Engineer: How does a minibinder grip a surface where aromatic rings, which favor burial, lie beside charged side chains, which favor water? The target is a SnoaL-like domain protein from Sphingomonadales.

Target: MEQEEIGQLRATVRKMQDRQDILDCIVREARGRDRHDSALTASCYWPDGWDEHGPSITGASEYPERANAGHAAFFSATSHSLTNHSCELDGDDAVCETYVLGALLSKDGSRCILSPGRYIDHMQRREGEWRIKARRTIVDMALEGSAEWLATPALKGFLKGTWDAADVSYARPVVIGADGERWQQQMQDR

Starting binder: MSIEVEVYRLEGPNKYLVIIRDKETGKTKEIIVDLNDPEDWEKLAKASFDVSPRAPFAVMLPFGV

Structure prediction before any mutation:
Amino acid sequence: MEQEEIGQLRATVRKMQDRQDILDCIVREARGRDRHDSALTASCYWPDGWDEHGPSITGASEYPERANAGHAAFFSATSHSLTNHSCELDGDDAVCETYVLGALLSKDGSRCILSPGRYIDHMQRREGEWRIKARRTIVDMALEGSAEWLATPALKGFLKGTWDAADVSYARPVVIGADGERWQQQMQDR
Amino acid sequence: MSIEVEVYRLEGPNKYLVIIRDKETGKTKEIIVDLNDPEDWEKLAKASFDVSPRAPFAVMLPFGV
């Protein structure tokens, strides 16, 4: 390949890698909050960065623990599902819009808040790493409903998430365990 | 929704006056919280539940997404 073609390929691969790294950072940040992994959440922000959640503006050094404290005070589980994502890359800066579906389970397990929203992120690359410099959070909708189906027999035996290292997502290798509540009575007749 | 929440920023980092009011019953709680203090988050949750035991989550919506 000619030198010019190699240079164009390297530039293309760099842009693809930057977009992937940016998205991975935003995904890891949501996981950090949903697992109460403050170190993971913190690693997704620059130390001089900021998070805006409505009336609350929090520095990046304080935000991970503050988010965990707020969620733990009201809920027993959270899920921040990221969906539509766009990224306007410009050198070592990017602007992202990421849609988020927040689902928050009450402590007694009876109610769920469902809150579709968006993150508007200024991402910044420093020393080869992309992190959040500033996040603005938008709430588009807020719904509340029953979560009683979680306690039904149909969901008995499903693994439940935890806010510590016991969460099954940390286990390696990924294998189906012998433990768990199975439908053994039905399977015994086979 | 019968629950009103007012939040006032106080002097000092992350200090807020939160006023939670049920318009139908008139029940009101006022609390000063440091949002970097987990115990103050628990106080806020208790106050919200005391005012509105059937719908205590309104104060959390700005913080929970």

Analyst: Every structure and effect here comes from a computed prediction of the interface, not from measurement. Each binder mutant is compared with the baseline, the best design so far.

Engineer: What does p.Phe57Leu do in helix 2?

Analyst: It outperforms the start in silico and becomes the baseline. Leucine keeps target Phe75, Ile113 and Glu144 but gives up Ser106 and Arg111. Binder Leu44 and Pro56 now meet target Phe74, so the smaller side chain may let the helices settle differently.

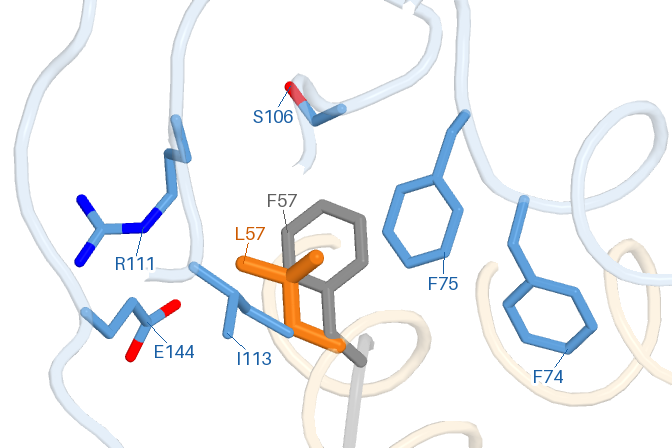
Here p.Phe57Leu appears with target Phe75, Ile113 and Glu144, the old side chain gray, the new orange and target residues blue. Here and below, any dashes link polar atoms that lie close in one sampled model; some don't hold up in repeat predictions, and the text doesn't count them.

Engineer: And p.Leu57Ala?

Analyst: That is predicted to be deleterious, so leucine stays. Alanine still touches target Phe75 and Ile113 but loses Glu144; a lone methyl probably covers too little surface.

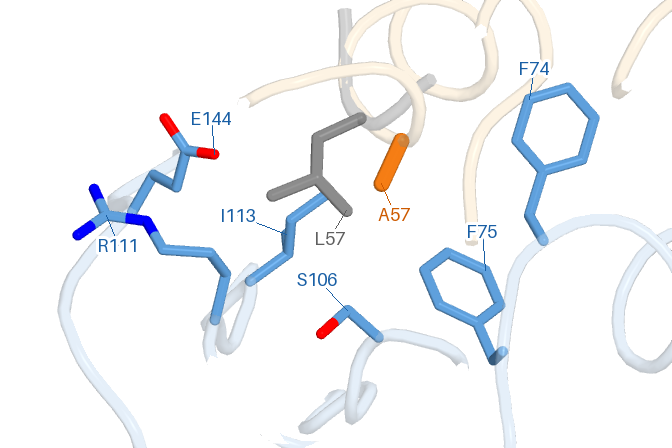
Binder p.Leu57Ala is shown with target Phe75, Ile113 and Glu144.

Engineer: What about p.Ala45Ser in helix 1?

Analyst: It is predicted to be beneficial and is kept. Serine preserves the packing against target Ala73 and Phe74 and adds a hydrogen bond to the Ala73 backbone, a likely source of the gain at little cost in bulk.

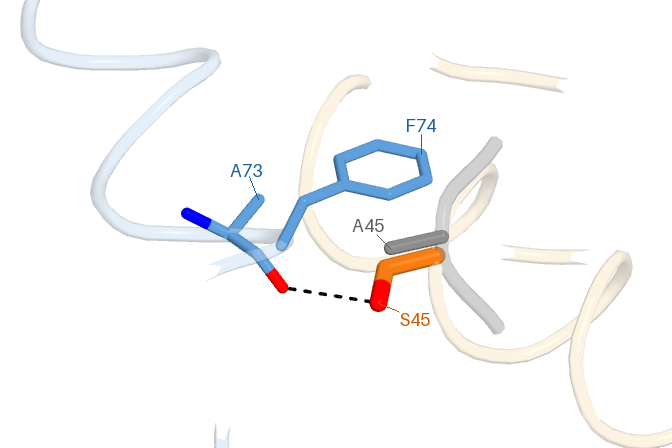
Target Ala73 and Phe74 accompany p.Ala45Ser.

Engineer: Next door, p.Leu44Gly?

Analyst: This mutant underperforms badly in silico and is dropped. Leucine lies against target Phe74, whereas glycine yields no reliable complex. Both lost packing and a more flexible helix could contribute.

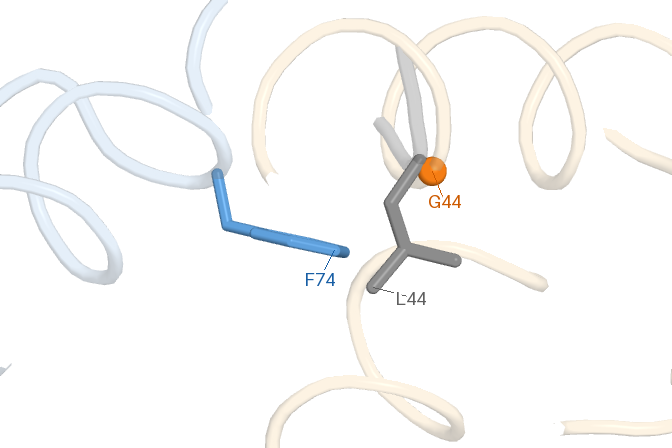
Binder p.Leu44Gly is shown with target Phe74.

Engineer: How do p.Glu42Met and p.Pro62Ser fare, one in each helix?

Analyst: Together they underperform in silico, and neither is kept. Methionine retains target Ala73 but cannot form glutamate's salt bridge to Lys107. Binder position 62 only grazes the target either way. The lost charge may matter, though the pair cannot be separated.

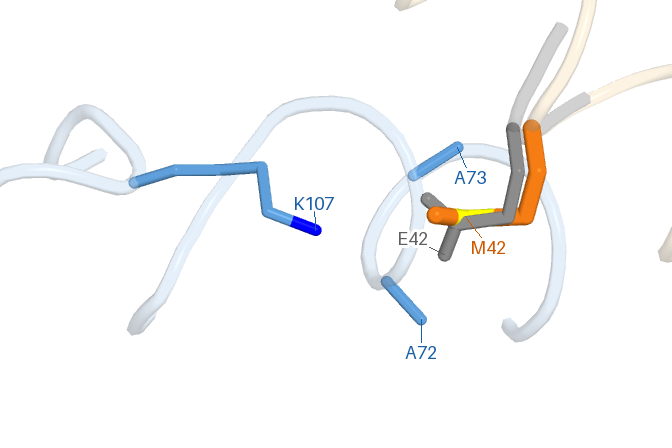
Target Ala73 and Lys107 appear with p.Glu42Met.

Engineer: And p.Leu57Phe with p.Val65Ile at the C-terminus?

Analyst: The pair outperforms the baseline in silico and replaces it. Phenylalanine regains target Ser106 and Arg111. Where valine rests on target Phe75 and Leu104, isoleucine meets His80, Ser115, Gly117, Thr137 and Val139, and its backbone hydrogen bonding shifts from target His80 to Arg33, His53 and Tyr119. The earlier preference for leucine hints that the tail matters, but nothing isolates it.

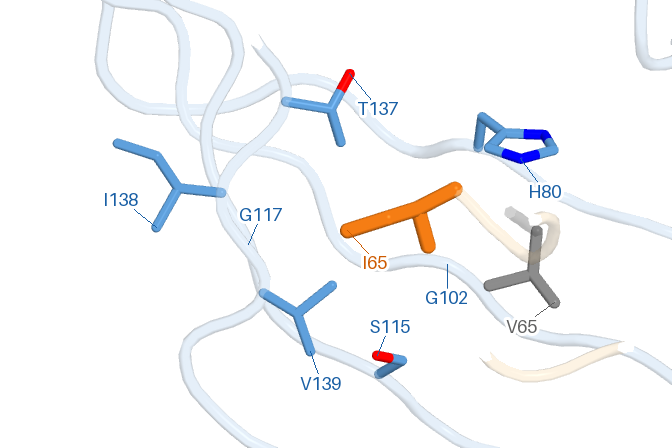
Binder p.Val65Ile is drawn with target His80, Ser115 and Val139.

Engineer: What of p.Asn14Asp, p.Trp41Phe, p.Arg54His and p.Ile65Phe?

Analyst: The set is predicted to be strongly deleterious and is discarded. In the binder loop, aspartate trades hydrogen bonds to target Glu62 and Arg66 for an Arg66 salt bridge. The smaller ring in helix 1 loses target Phe74, histidine replaces a salt bridge to target Glu144 with a hydrogen bond, and the tail moves to target Gly70, His71 and Phe74. Any of these could contribute.

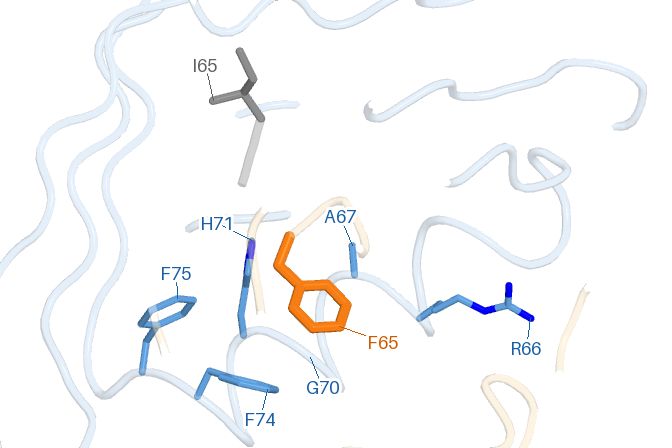
With the old binder laid onto the new pose, p.Ile65Phe appears with target Gly70, His71 and Phe74.

Engineer: And p.Leu35Glu, in the loop before helix 1?

Analyst: It underperforms sharply in silico, so leucine remains. Glutamate still lies against target Arg66 and adds a hydrogen bond to Ser56, but binder Asn14 loses its bonds to target Glu62 and Arg66, and binder Asn36 its bond to Glu62. The added charge may disturb that network.

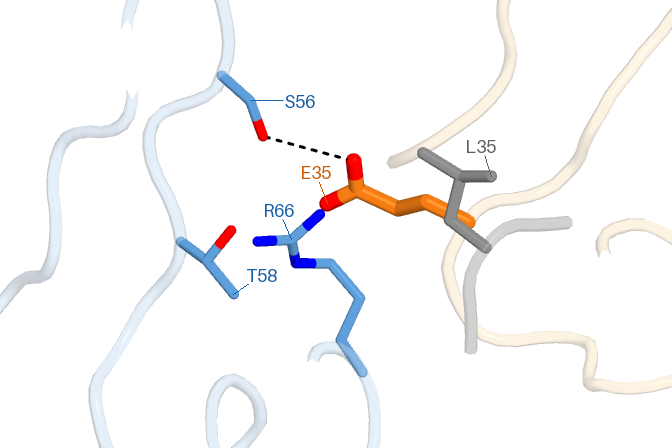
Target Ser56 and Arg66 accompany p.Leu35Glu.

Engineer: What happens with p.Asn14Phe, p.Leu35Met, p.Ser45Asn and p.Ile65Asn?

Analyst: This mutant is predicted to be highly deleterious and is set aside. The original residues engage target Glu62, Arg66, Ala73 and His80, among others. No dependable arrangement emerges afterward, so contacts cannot identify the cause.

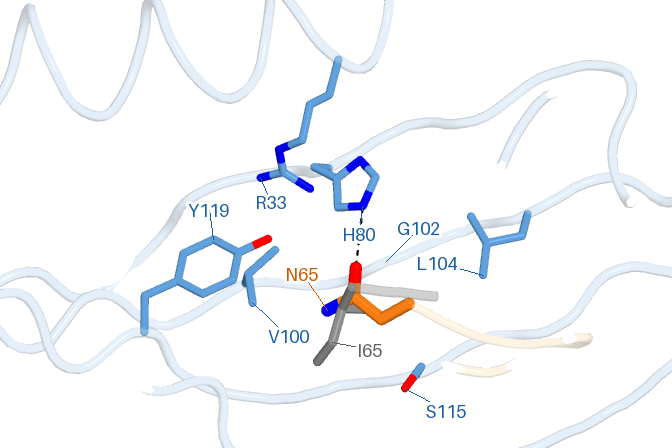
Binder p.Ile65Asn is shown with target Arg33, His80 and Tyr119.

Engineer: How about p.Glu42Arg?

Analyst: It underperforms by a wide margin in silico, and glutamate stays. Packing against target Ala73 dwindles, and binder Asn14 and Asn36 lose hydrogen bonds. Repulsion from target Lys107 is conceivable, although this baseline has no salt bridge there to lose.

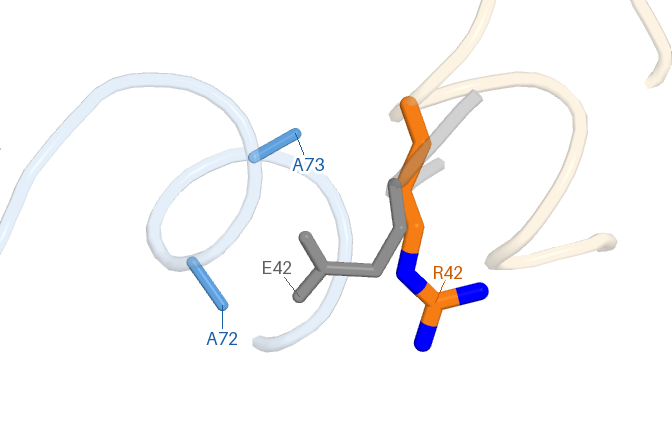
Target Ala72 and Ala73 appear with p.Glu42Arg.

Engineer: And p.Pro13Leu, p.Asn14Ser, p.Tyr16Phe and p.Pro62Ile?

Analyst: The combination is predicted to be beneficial, and all four carry forward. Unlike proline, binder Leu13 reaches from its loop to target Trp50, and its backbone hydrogen bonds to Arg66. Serine gives up asparagine's hydrogen bonds. Binder Phe16, in strand 2, and Ile62 turn marginal contacts into packing on target Pro55, joined by binder Val7 and Phe63. Nonpolar burial may outweigh the lost bonds.

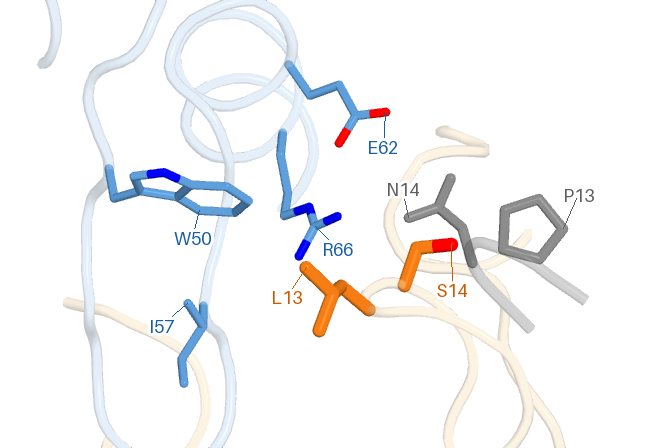
Both p.Asn14Ser and p.Pro13Leu are drawn with target Trp50, Glu62 and Arg66.

Engineer: What about p.Leu35Tyr, p.Asn36Trp, p.Leu44Ser and p.Met60Ile?

Analyst: They underperform severely in silico, leaving the baseline unchanged. The first two positions normally meet target Arg66 and the others Phe74, but the mutant cannot be placed with confidence. Loop crowding and lost hydrophobic cover are both possible.

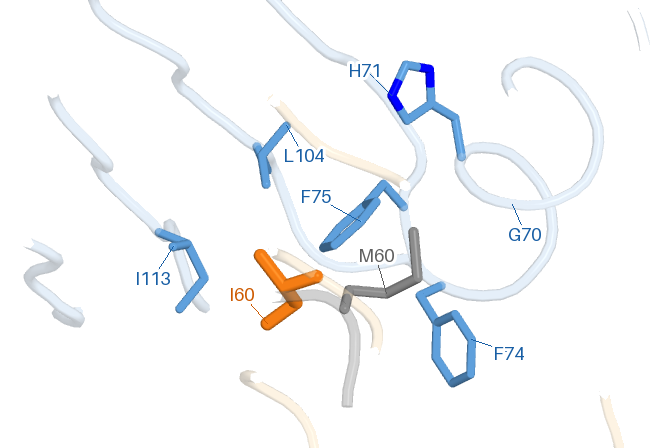
Binder p.Met60Ile is shown with target Gly70, Phe74 and Phe75.

Engineer: And the reversion p.Leu13Pro alone?

Analyst: It is predicted to be deleterious, so leucine is retained. The contact with target Trp50 and the backbone bond to Arg66 both vanish, which supports a contribution from leucine itself.

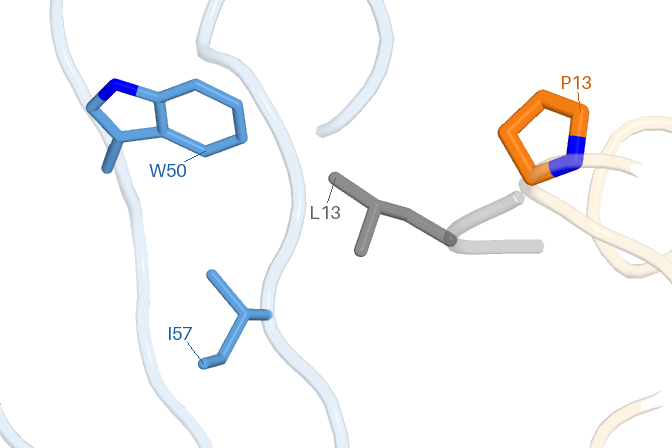
Target Trp50 and Ile57 accompany p.Leu13Pro.

Engineer: What does p.Phe57Glu do?

Analyst: It underperforms in silico and is not adopted. Glutamate gains a salt bridge to target Arg111, but of the ring's broad packing only that on target Ile113 survives. It also sits near target Glu144, so repulsion may offset the new pairing.

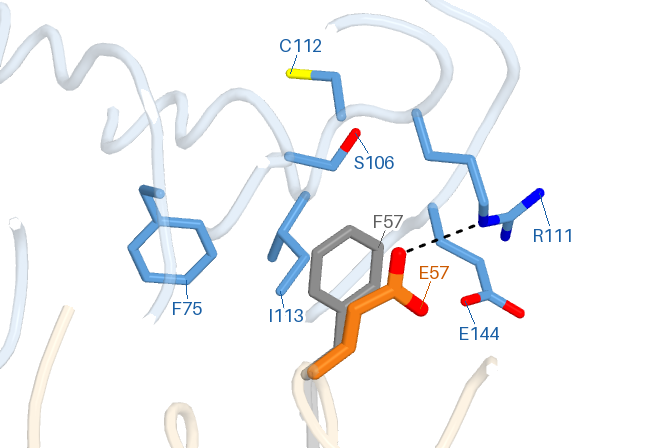
Binder p.Phe57Glu is drawn with target Arg111, Ile113 and Glu144.

Engineer: Beside it, p.Pro56Leu?

Analyst: The substitution is predicted to be strongly deleterious, and proline stays. Leucine still touches target Phe74, but binder Arg54 loses its salt bridge to target Glu144, and binder Phe57 leaves target Phe75 and Ser106. Proline's rigidity probably positions its neighbors.

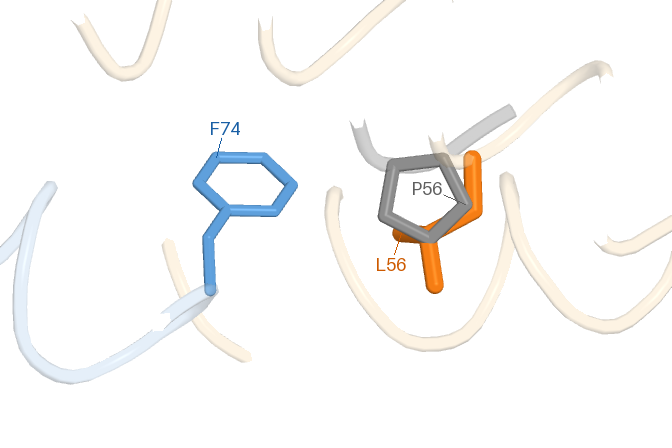
Target Phe74 appears with p.Pro56Leu.

Engineer: And p.Ser14Thr, p.Met60Val, p.Ile62Leu and p.Phe63Ile?

Analyst: This mutant underperforms heavily in silico and is rejected. Threonine loses serine's faint contact with target Arg66. Valine keeps target Phe74 and Phe75 but misses Gly70, and binder positions 62 and 63 now merely brush target Pro55. Shape may matter beyond hydrophobicity, though no single substitution can be blamed.

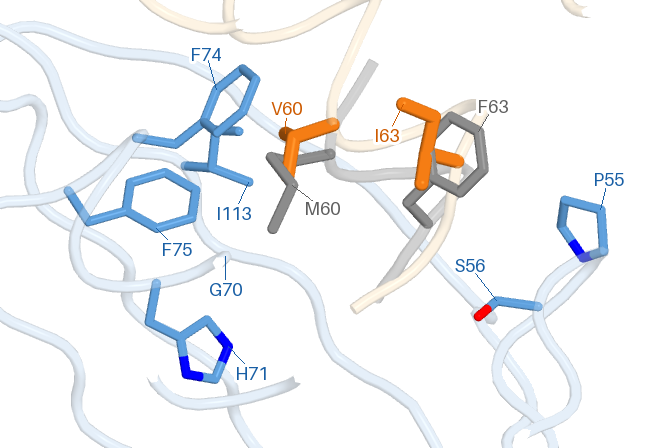
Both p.Met60Val and p.Phe63Ile are shown with target Pro55, Gly70 and Phe74.

Engineer: Which design is best overall?

Analyst: The one carrying p.Pro13Leu, p.Asn14Ser, p.Tyr16Phe, p.Ala45Ser, p.Pro62Ile and p.Val65Ile, with Phe57 restored. It far outperforms the start in silico, with a confidently predicted interface.

Final binder: MSIEVEVYRLEGLSKFLVIIRDKETGKTKEIIVDLNDPEDWEKLSKASFDVSPRAPFAVMLIFGI

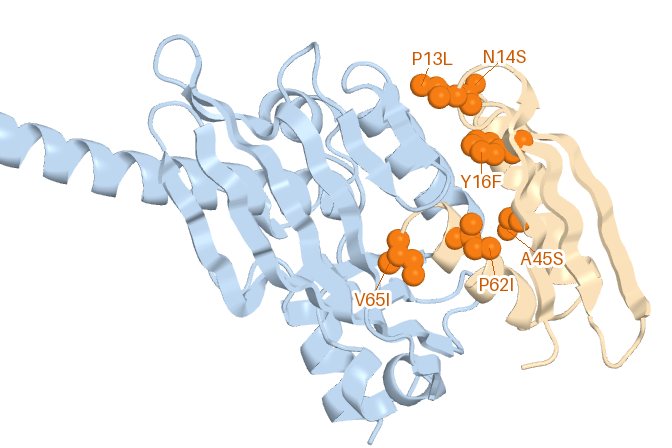
The final complex shows the target pale blue, the binder pale orange and side chains that differ from the start as orange spheres.

Engineer: So what does this target want?

Analyst: The predictions favor hydrophobic cover for target Phe74 from binder Trp41, Leu44, Pro56, Val59 and Met60, with phenylalanine or leucine at position 57 against target Phe75 and Ile113. They also favor binder Leu13 on target Trp50 and, on evidence from combined substitutions, an isoleucine tail and nonpolar binder residues 16, 62 and 63 around target Pro55.

The favored polar contacts are a small hydroxyl at binder position 45 for the target Ala73 backbone, and binder Glu42 and Arg54 facing target Lys107 and Glu144. The predictions argue against glycine at binder position 44, leucine at 56, arginine at 42, alanine at 57, and glutamate at 35 or 57, even with a target arginine nearby.